Client: This site on human SH3BGRL mixes acidic and basic helical side chains with loops bearing serine, proline and tyrosine. How can an antibody Fv satisfy the charges while covering the nonpolar surface?

The target is: VIRVYIASSSGSTAIKKKQQDVLGFLEANKIGFEEKDIAANEENRKWMRENVPENSRPATGYPLPPQIFNESQYRGDYDAFFEARENNAVYAFLGLTAPPGSKEAEVQAKQQA

The starting design is: VH: EVQLVESGAEVKKPGSSVKVSCKASGGTFSNYAISWVRQAPGQGPEWMGWIIPILGIANYAPKFQGRVTITADDFAGTVYMELSSLRSEDTAMYYCARDEYWDSGMDVWGKGTTVTVSS VL: QSVLTQPPSVSAAPGQKVTISCSGSSSNIGNNYVHWYQQLPGTAPKLLIYDNNKRPSGIPDRFSGSKSGTSATLGITGLQTGDEANYYCGTWDSSLSAGVVFGGGTKLTVL

Computed backbone of the complex, before any changes:
Amino acid sequence: VIRVYIASSSGSTAIKKKQQDVLGFLEANKIGFEEKDIAANEENRKWMRENVPENSRPATGYPLPPQIFNESQYRGDYDAFFEARENNAVYAFLGLTAPPGSKEAEVQAKQQA
Amino acid sequence: EVQLVESGAEVKKPGSSVKVSCKASGGTFSNYAISWVRQAPGQGPEWMGWIIPILGIANYAPKFQGRVTITADDFAGTVYMELSSLRSEDTAMYYCARDEYWDSGMDVWGKGTTVTVSS
Amino acid sequence: QSVLTQPPSVSAAPGQKVTISCSGSSSNIGNNYVHWYQQLPGTAPKLLIYDNNKRPSGIPDRFSGSKSGTSATLGITGLQTGDEANYYCGTWDSSLSAGVVFGGGTKLTVL
């Protein structure tokens, strides 16, 4: 299952919008997911801190939500998600199989040829 | 170099409130955790609570719950700690401290400011 | 009474090694990162070791940290008179009283 770490009480408009873009995409495409709120739940905050790879952290401060996992496997942050969507590679980014007949499935079929 | 500067020392009467500010030179607090820690004379440090402005949360140690409020003014780059219903036991040095990685330890401390509660 | 227990004092001669212990429980040291702070007389605490065993930039490698079970240890080798200070351990406590807890402190005397 896809797990998206978010801060429900964030004071940042930019973070709120990025979280909504990710969650909205998952809902629109009927992709199952769980929200993991790091503002209200210290175990979620600790887990995210421990499981976002060091090479995916910002130069200073903690990695900011949203952070995207497939089960316990790190997939990326908002910028990685955005880039995957621009390249019709969101299902691959999530570690999922693109639906048959989708644009992403057509792109994947061409690349394997 | 980031430095934290608390507001000046205060002398207060029992039952009153004190509000101490903490400002970062050359930076902001928005993506850091800022803790308030006090230290009574001859005693070890005592954590009062923190604010994580980017997450929109503040948490307080149970001992201070109901008496302490920690807030941030993102525009001014300032964090505030207000302690109410003061008693003589609240006489201490009060520090603000920054945690760059949220629970990775407090890597930058202010010099501290004294709050004295006497009648 | 401090949640984390440290010896009140330790001493050793210049050039020697000392260790400072910090005892807690599963709700704090056992499941959370431990940090160490040095407080020289008349100054604010200074981060010395973070995340159990990591040194901030500028902290010499004669300072070390370790953790085992519900106990943590600060090690100092090559003692210098400038190391004379109070040392505190600190960590997150995940119990119902959740928050940062500190040890009562250890006064290091270099003789």

Consultant: Both the structures and the binding changes come from computer prediction, with nothing measured in the lab. Numbering is sequential along each chain, and each step is compared with the running best, initially the starting design.

Client: Would you expect heavy-chain D103→Y with light-chain H35→S to help engagement? D103 only grazes target R49, and H35 has no steady contact.

Consultant: No, predicted engagement seems unaffected. Y103 packs against and hydrogen-bonds to target R45, while S35 stays unengaged. The added contacts bring no clear benefit, so neither substitution is kept.

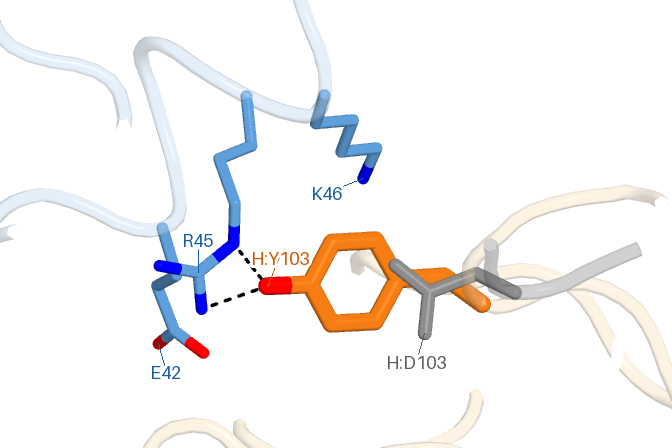
Heavy-chain D103→Y, with the old side chain gray, the new one orange, and target E42, R45 and K46 blue. Dashes in these pictures mark polar contacts in a single prediction; some don't hold up in repeat predictions, and the text doesn't count them.

Client: Heavy-chain I57 rests against target A39 and R45. Would I57→Y be a gain or a loss?

Consultant: Neither, as modelled. Tyrosine keeps target A39 and exchanges R45 for A40, apparently an even trade. Isoleucine stays.

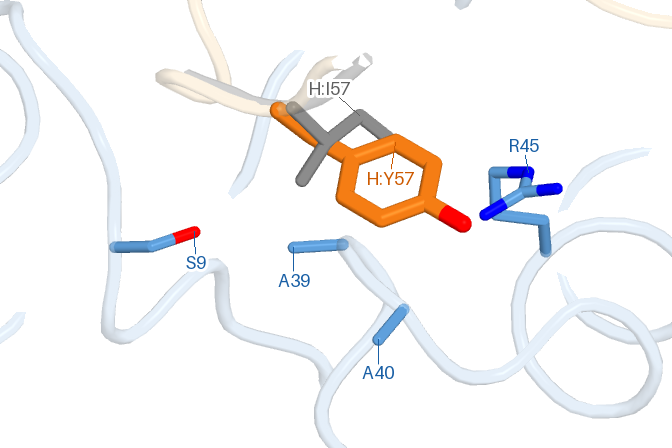
Heavy-chain I57→Y with target S9, A39, A40 and R45.

Client: Light-chain Y33 lies against target R49. Does Y33→D enhance binding?

Consultant: No, predicted binding is essentially unaltered. Aspartate could in principle pair with arginine, but finds no lasting partner. New heavy-chain contacts, including E100 with the target G61 backbone, may offset the lost packing. Tyrosine stays.

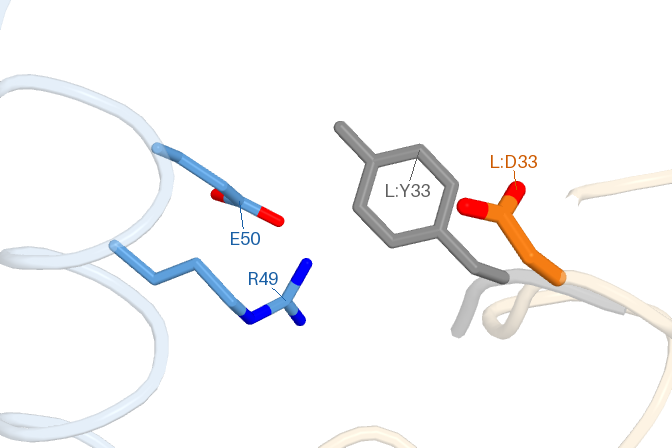
Light-chain Y33→D with target R49 and E50.

Client: Should heavy-chain G27→Y with light-chain H35→S help? Neither original residue consistently touches the target.

Consultant: No, the pair is expected to hinder engagement and is dropped. The binder cannot be placed reliably, so contacts offer no explanation. Glycine may permit a loop shape that tyrosine disfavors, but that substitution isn't isolated.

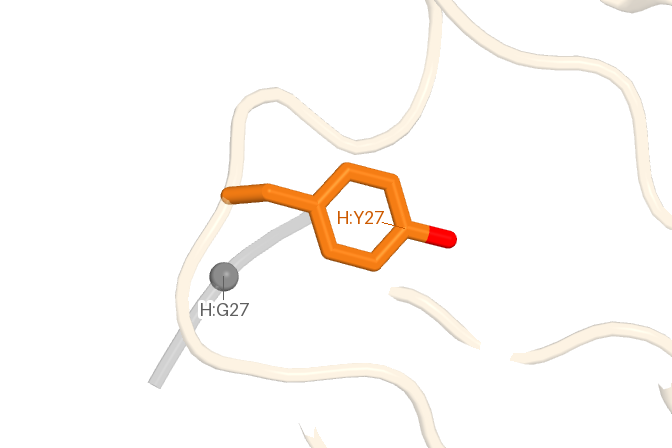
Heavy-chain G27→Y, with the old binder laid onto the new pose.

Client: Would light-chain H35→Y alone, at that same noncontacting position, be a gain or a loss?

Consultant: A slight predicted gain, making this the running best. Y35 has no steady target contact either, but heavy-chain Y32 gains a hydrogen bond to target T60. The effect is probably indirect, perhaps through how the loops sit.

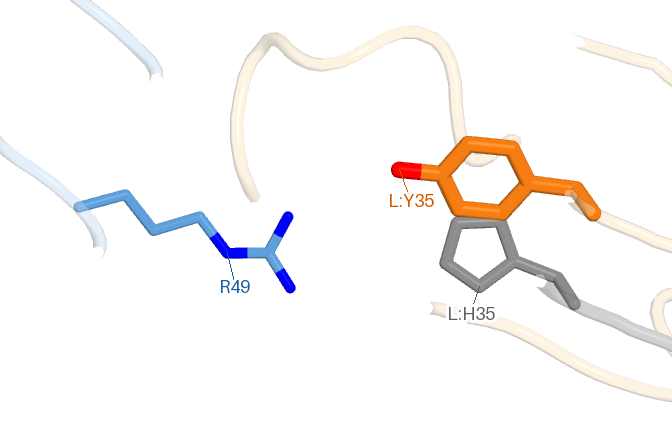
Light-chain H35→Y with target R49.

Client: Does heavy-chain W102→F with light-chain Y33→N enhance binding? W102 packs against target Y62, and Y33 now just brushes target E50.

Consultant: No, it reduces predicted binding, and both aromatics stay as they were. The resulting pose is too uncertain for reading contacts. Smaller side chains may cover the target less well, though their effects can't be separated.

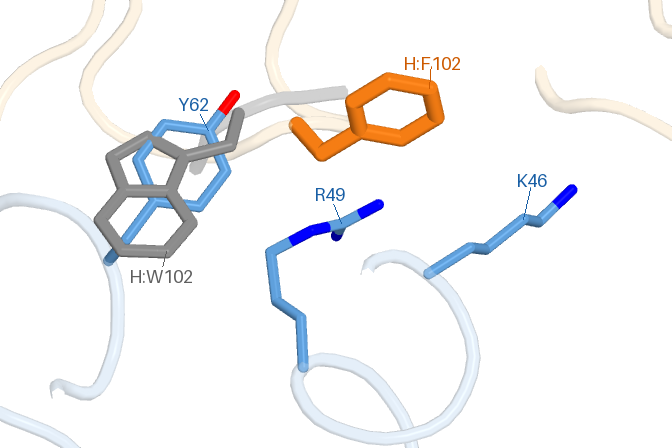
Heavy-chain W102→F with target K46, R49 and Y62, the old binder laid onto the new pose.

Client: Would you expect light-chain N31→K and Y35→S to help? N31 has a backbone hydrogen bond with target K46, while Y35 has no regular partner.

Consultant: Yes, they are predicted to help, and both join the running best. K31 keeps the backbone bond and S35 remains unengaged. Heavy-chain L55 and Y101 gain hydrogen bonds to target S10 and R57 respectively, and heavy-chain W102 meets target K46, although heavy-chain I54 leaves target L64. This suggests the interface resettles, with neither substitution earning sole credit.

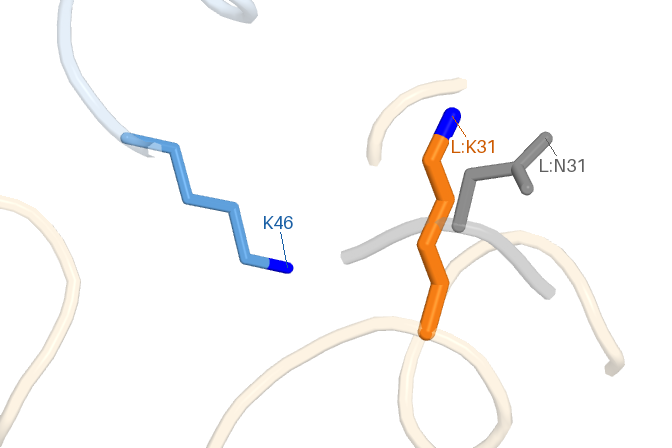
Light-chain N31→K with target K46.

Client: Would heavy-chain G27→F with light-chain K31→N be a gain or a loss? G27 still lacks steady contact, and K31 has that backbone bond.

Consultant: A large predicted loss, so neither is kept. F27 finds no partner, and light-chain N31 retains the bond. A different asparagine, heavy-chain N31, loses its packing on target G61 and its hydrogen bonding to the Y62 backbone, despite gains elsewhere. Both aromatic replacements of G27 accompany losses, so I suspect they disturb that heavy-chain loop.

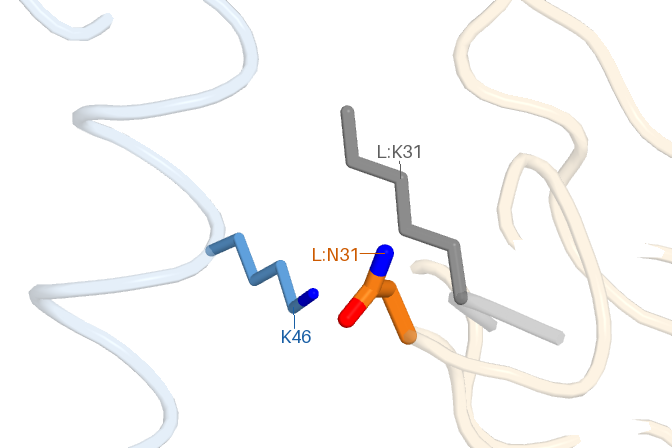
Light-chain K31→N with target K46.

Client: Does combining heavy-chain S35→H and I52→F with light-chain N32→Q enhance binding? Only N32 has a steady contact, a hydrogen bond to target K46.

Consultant: Yes, it enhances predicted binding, and all three carry forward. F52 packs against target Y62, the longer Q32 hydrogen-bonds to both target E42 and K46, and H35 makes no lasting contact. Heavy-chain S104 also gains a hydrogen bond to target R49. Aromatic packing plausibly contributes, but the individual shares are unknown.

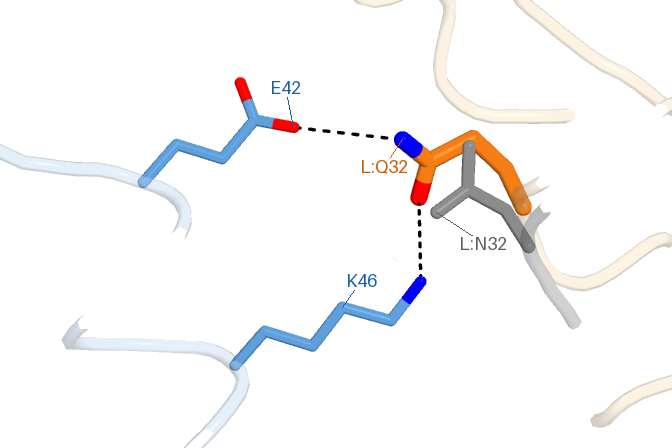
Light-chain N32→Q with target E42 and K46.

Client: Should heavy-chain N59→K with light-chain K31→N and Q32→N help? N59 has no steady partner, K31 bonds with target K46, and Q32 bridges target E42 and K46.

Consultant: No, modelled engagement seems unaffected, and the running best stands. K59 stays unengaged, N31 keeps the backbone bond, and the shorter N32 scarcely reaches either partner. The glutamine's bridge may therefore be dispensable.

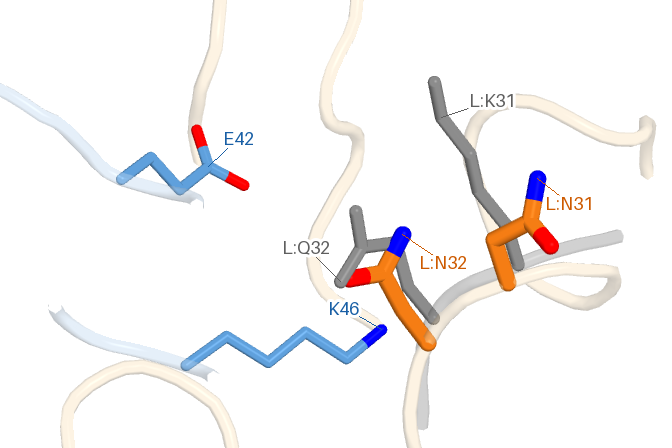
Light-chain Q32→N and K31→N with target E42 and K46.

Client: Starting from those same contacts, would heavy-chain N59→K with light-chain K31→N and Q32→E be a gain or a loss?

Consultant: A predicted loss, so the set is dropped. E32 forms a salt bridge with target K46 but sits close to the negative E42. Light-chain S94 loses its bond to target E42, and heavy-chain I57 loses target R45. Only position 32 differs from the previous variant, implicating glutamate, probably through charge repulsion.

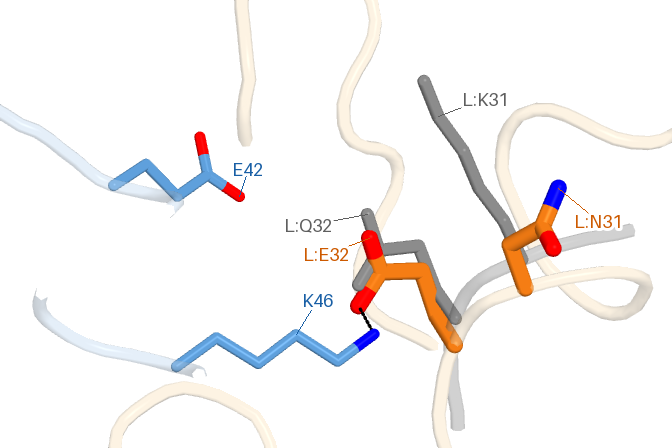
Light-chain Q32→E and K31→N with target E42 and K46.

Client: Does just heavy-chain N59→K with light-chain K31→N enhance binding? Again, N59 is unengaged and K31 bonds with target K46.

Consultant: No, computed binding is about the same, and neither is kept. The backbone bond survives, presumably because it needs no particular side chain. Hydrogen bonds from heavy-chain S104 to target R49 and light-chain S94 to target E42 disappear at little apparent cost.

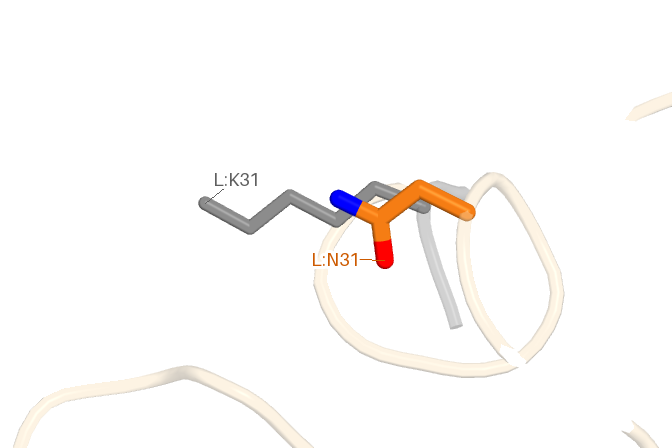
Close-up of light-chain K31→N.

Client: Would you expect heavy-chain T28→P with light-chain Q32→N to help? T28 lacks steady contact, while Q32 bonds to target E42 and K46.

Consultant: No, predicted engagement hardly changes, so the running best stands. P28 grazes target T60, N32 only brushes the glutamine's partners, and light-chain K31 gains a salt bridge with target E43. Either amide seems acceptable at position 32.

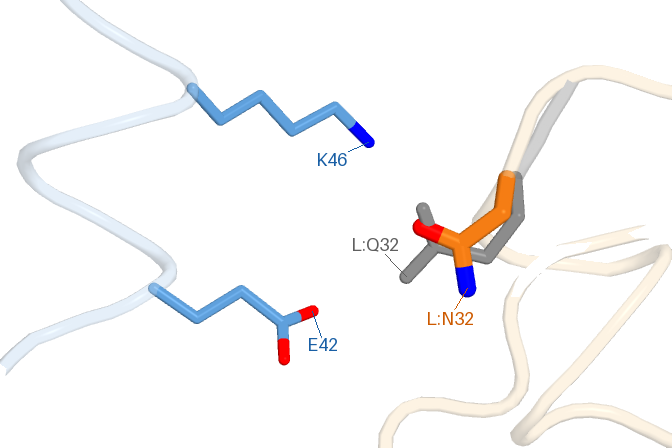
Light-chain Q32→N with target E42 and K46.

Client: Would heavy-chain N59→K alone, replacing that unengaged asparagine, be a gain or a loss?

Consultant: Neither, by prediction, so asparagine stays. Lysine also finds no steady partner, which probably explains the indifference despite some shifted contacts elsewhere.

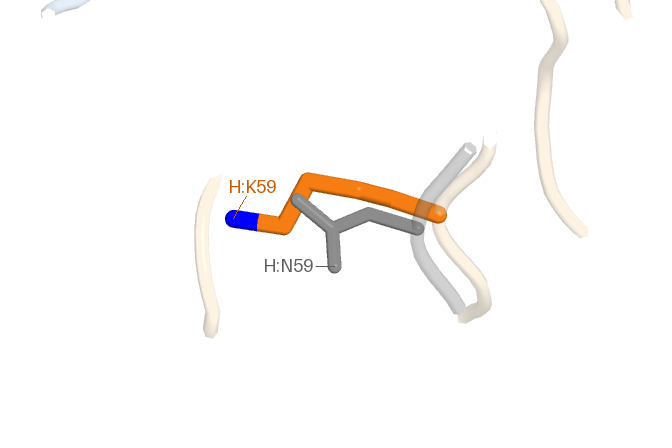
Close-up of heavy-chain N59→K.

Client: Which design comes out best overall?

Consultant: The one carrying heavy-chain S35→H and I52→F with light-chain N31→K, N32→Q and H35→S. Its predicted binding is far better than the starting design's, with moderate confidence in the modelled interface.

Its sequence is: VH: EVQLVESGAEVKKPGSSVKVSCKASGGTFSNYAIHWVRQAPGQGPEWMGWIFPILGIANYAPKFQGRVTITADDFAGTVYMELSSLRSEDTAMYYCARDEYWDSGMDVWGKGTTVTVSS VL: QSVLTQPPSVSAAPGQKVTISCSGSSSNIGKQYVSWYQQLPGTAPKLLIYDNNKRPSGIPDRFSGSKSGTSATLGITGLQTGDEANYYCGTWDSSLSAGVVFGGGTKLTVL

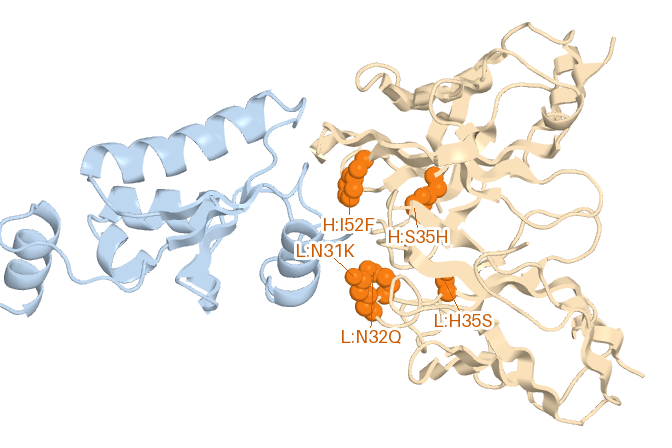
The whole complex, with the target pale blue, the binder pale orange, and side chains that differ from the start as orange spheres.

Client: What does this target want from a binder?

Consultant: The predictions favor aromatics around target Y62, supplied by heavy-chain F52, Y101 and W102, with the tryptophan also covering target R45, K46 and R49. Nonpolar heavy-chain I54, L55 and I57 cover target I15, I38, P65 and A39, beside backbone hydrogen bonds with S9 and S10. Heavy-chain N31, Y32 and E100 provide hydrogen bonds to the target's T60–Y62 loop.

Among the charges, target R49 takes acidic partners, heavy-chain D103 and light-chain D51. Target E42 takes neutral hydrogen-bond donors, light-chain W92, S94 and Q32, though asparagine seems to serve as well at 32.

The predictions argue against glutamate at light-chain 32, where attracting target K46 also means approaching E42. More tentatively, since the evidence comes from paired substitutions, they favor keeping glycine at heavy-chain 27 and avoiding shrinking heavy-chain W102 and light-chain Y33 together.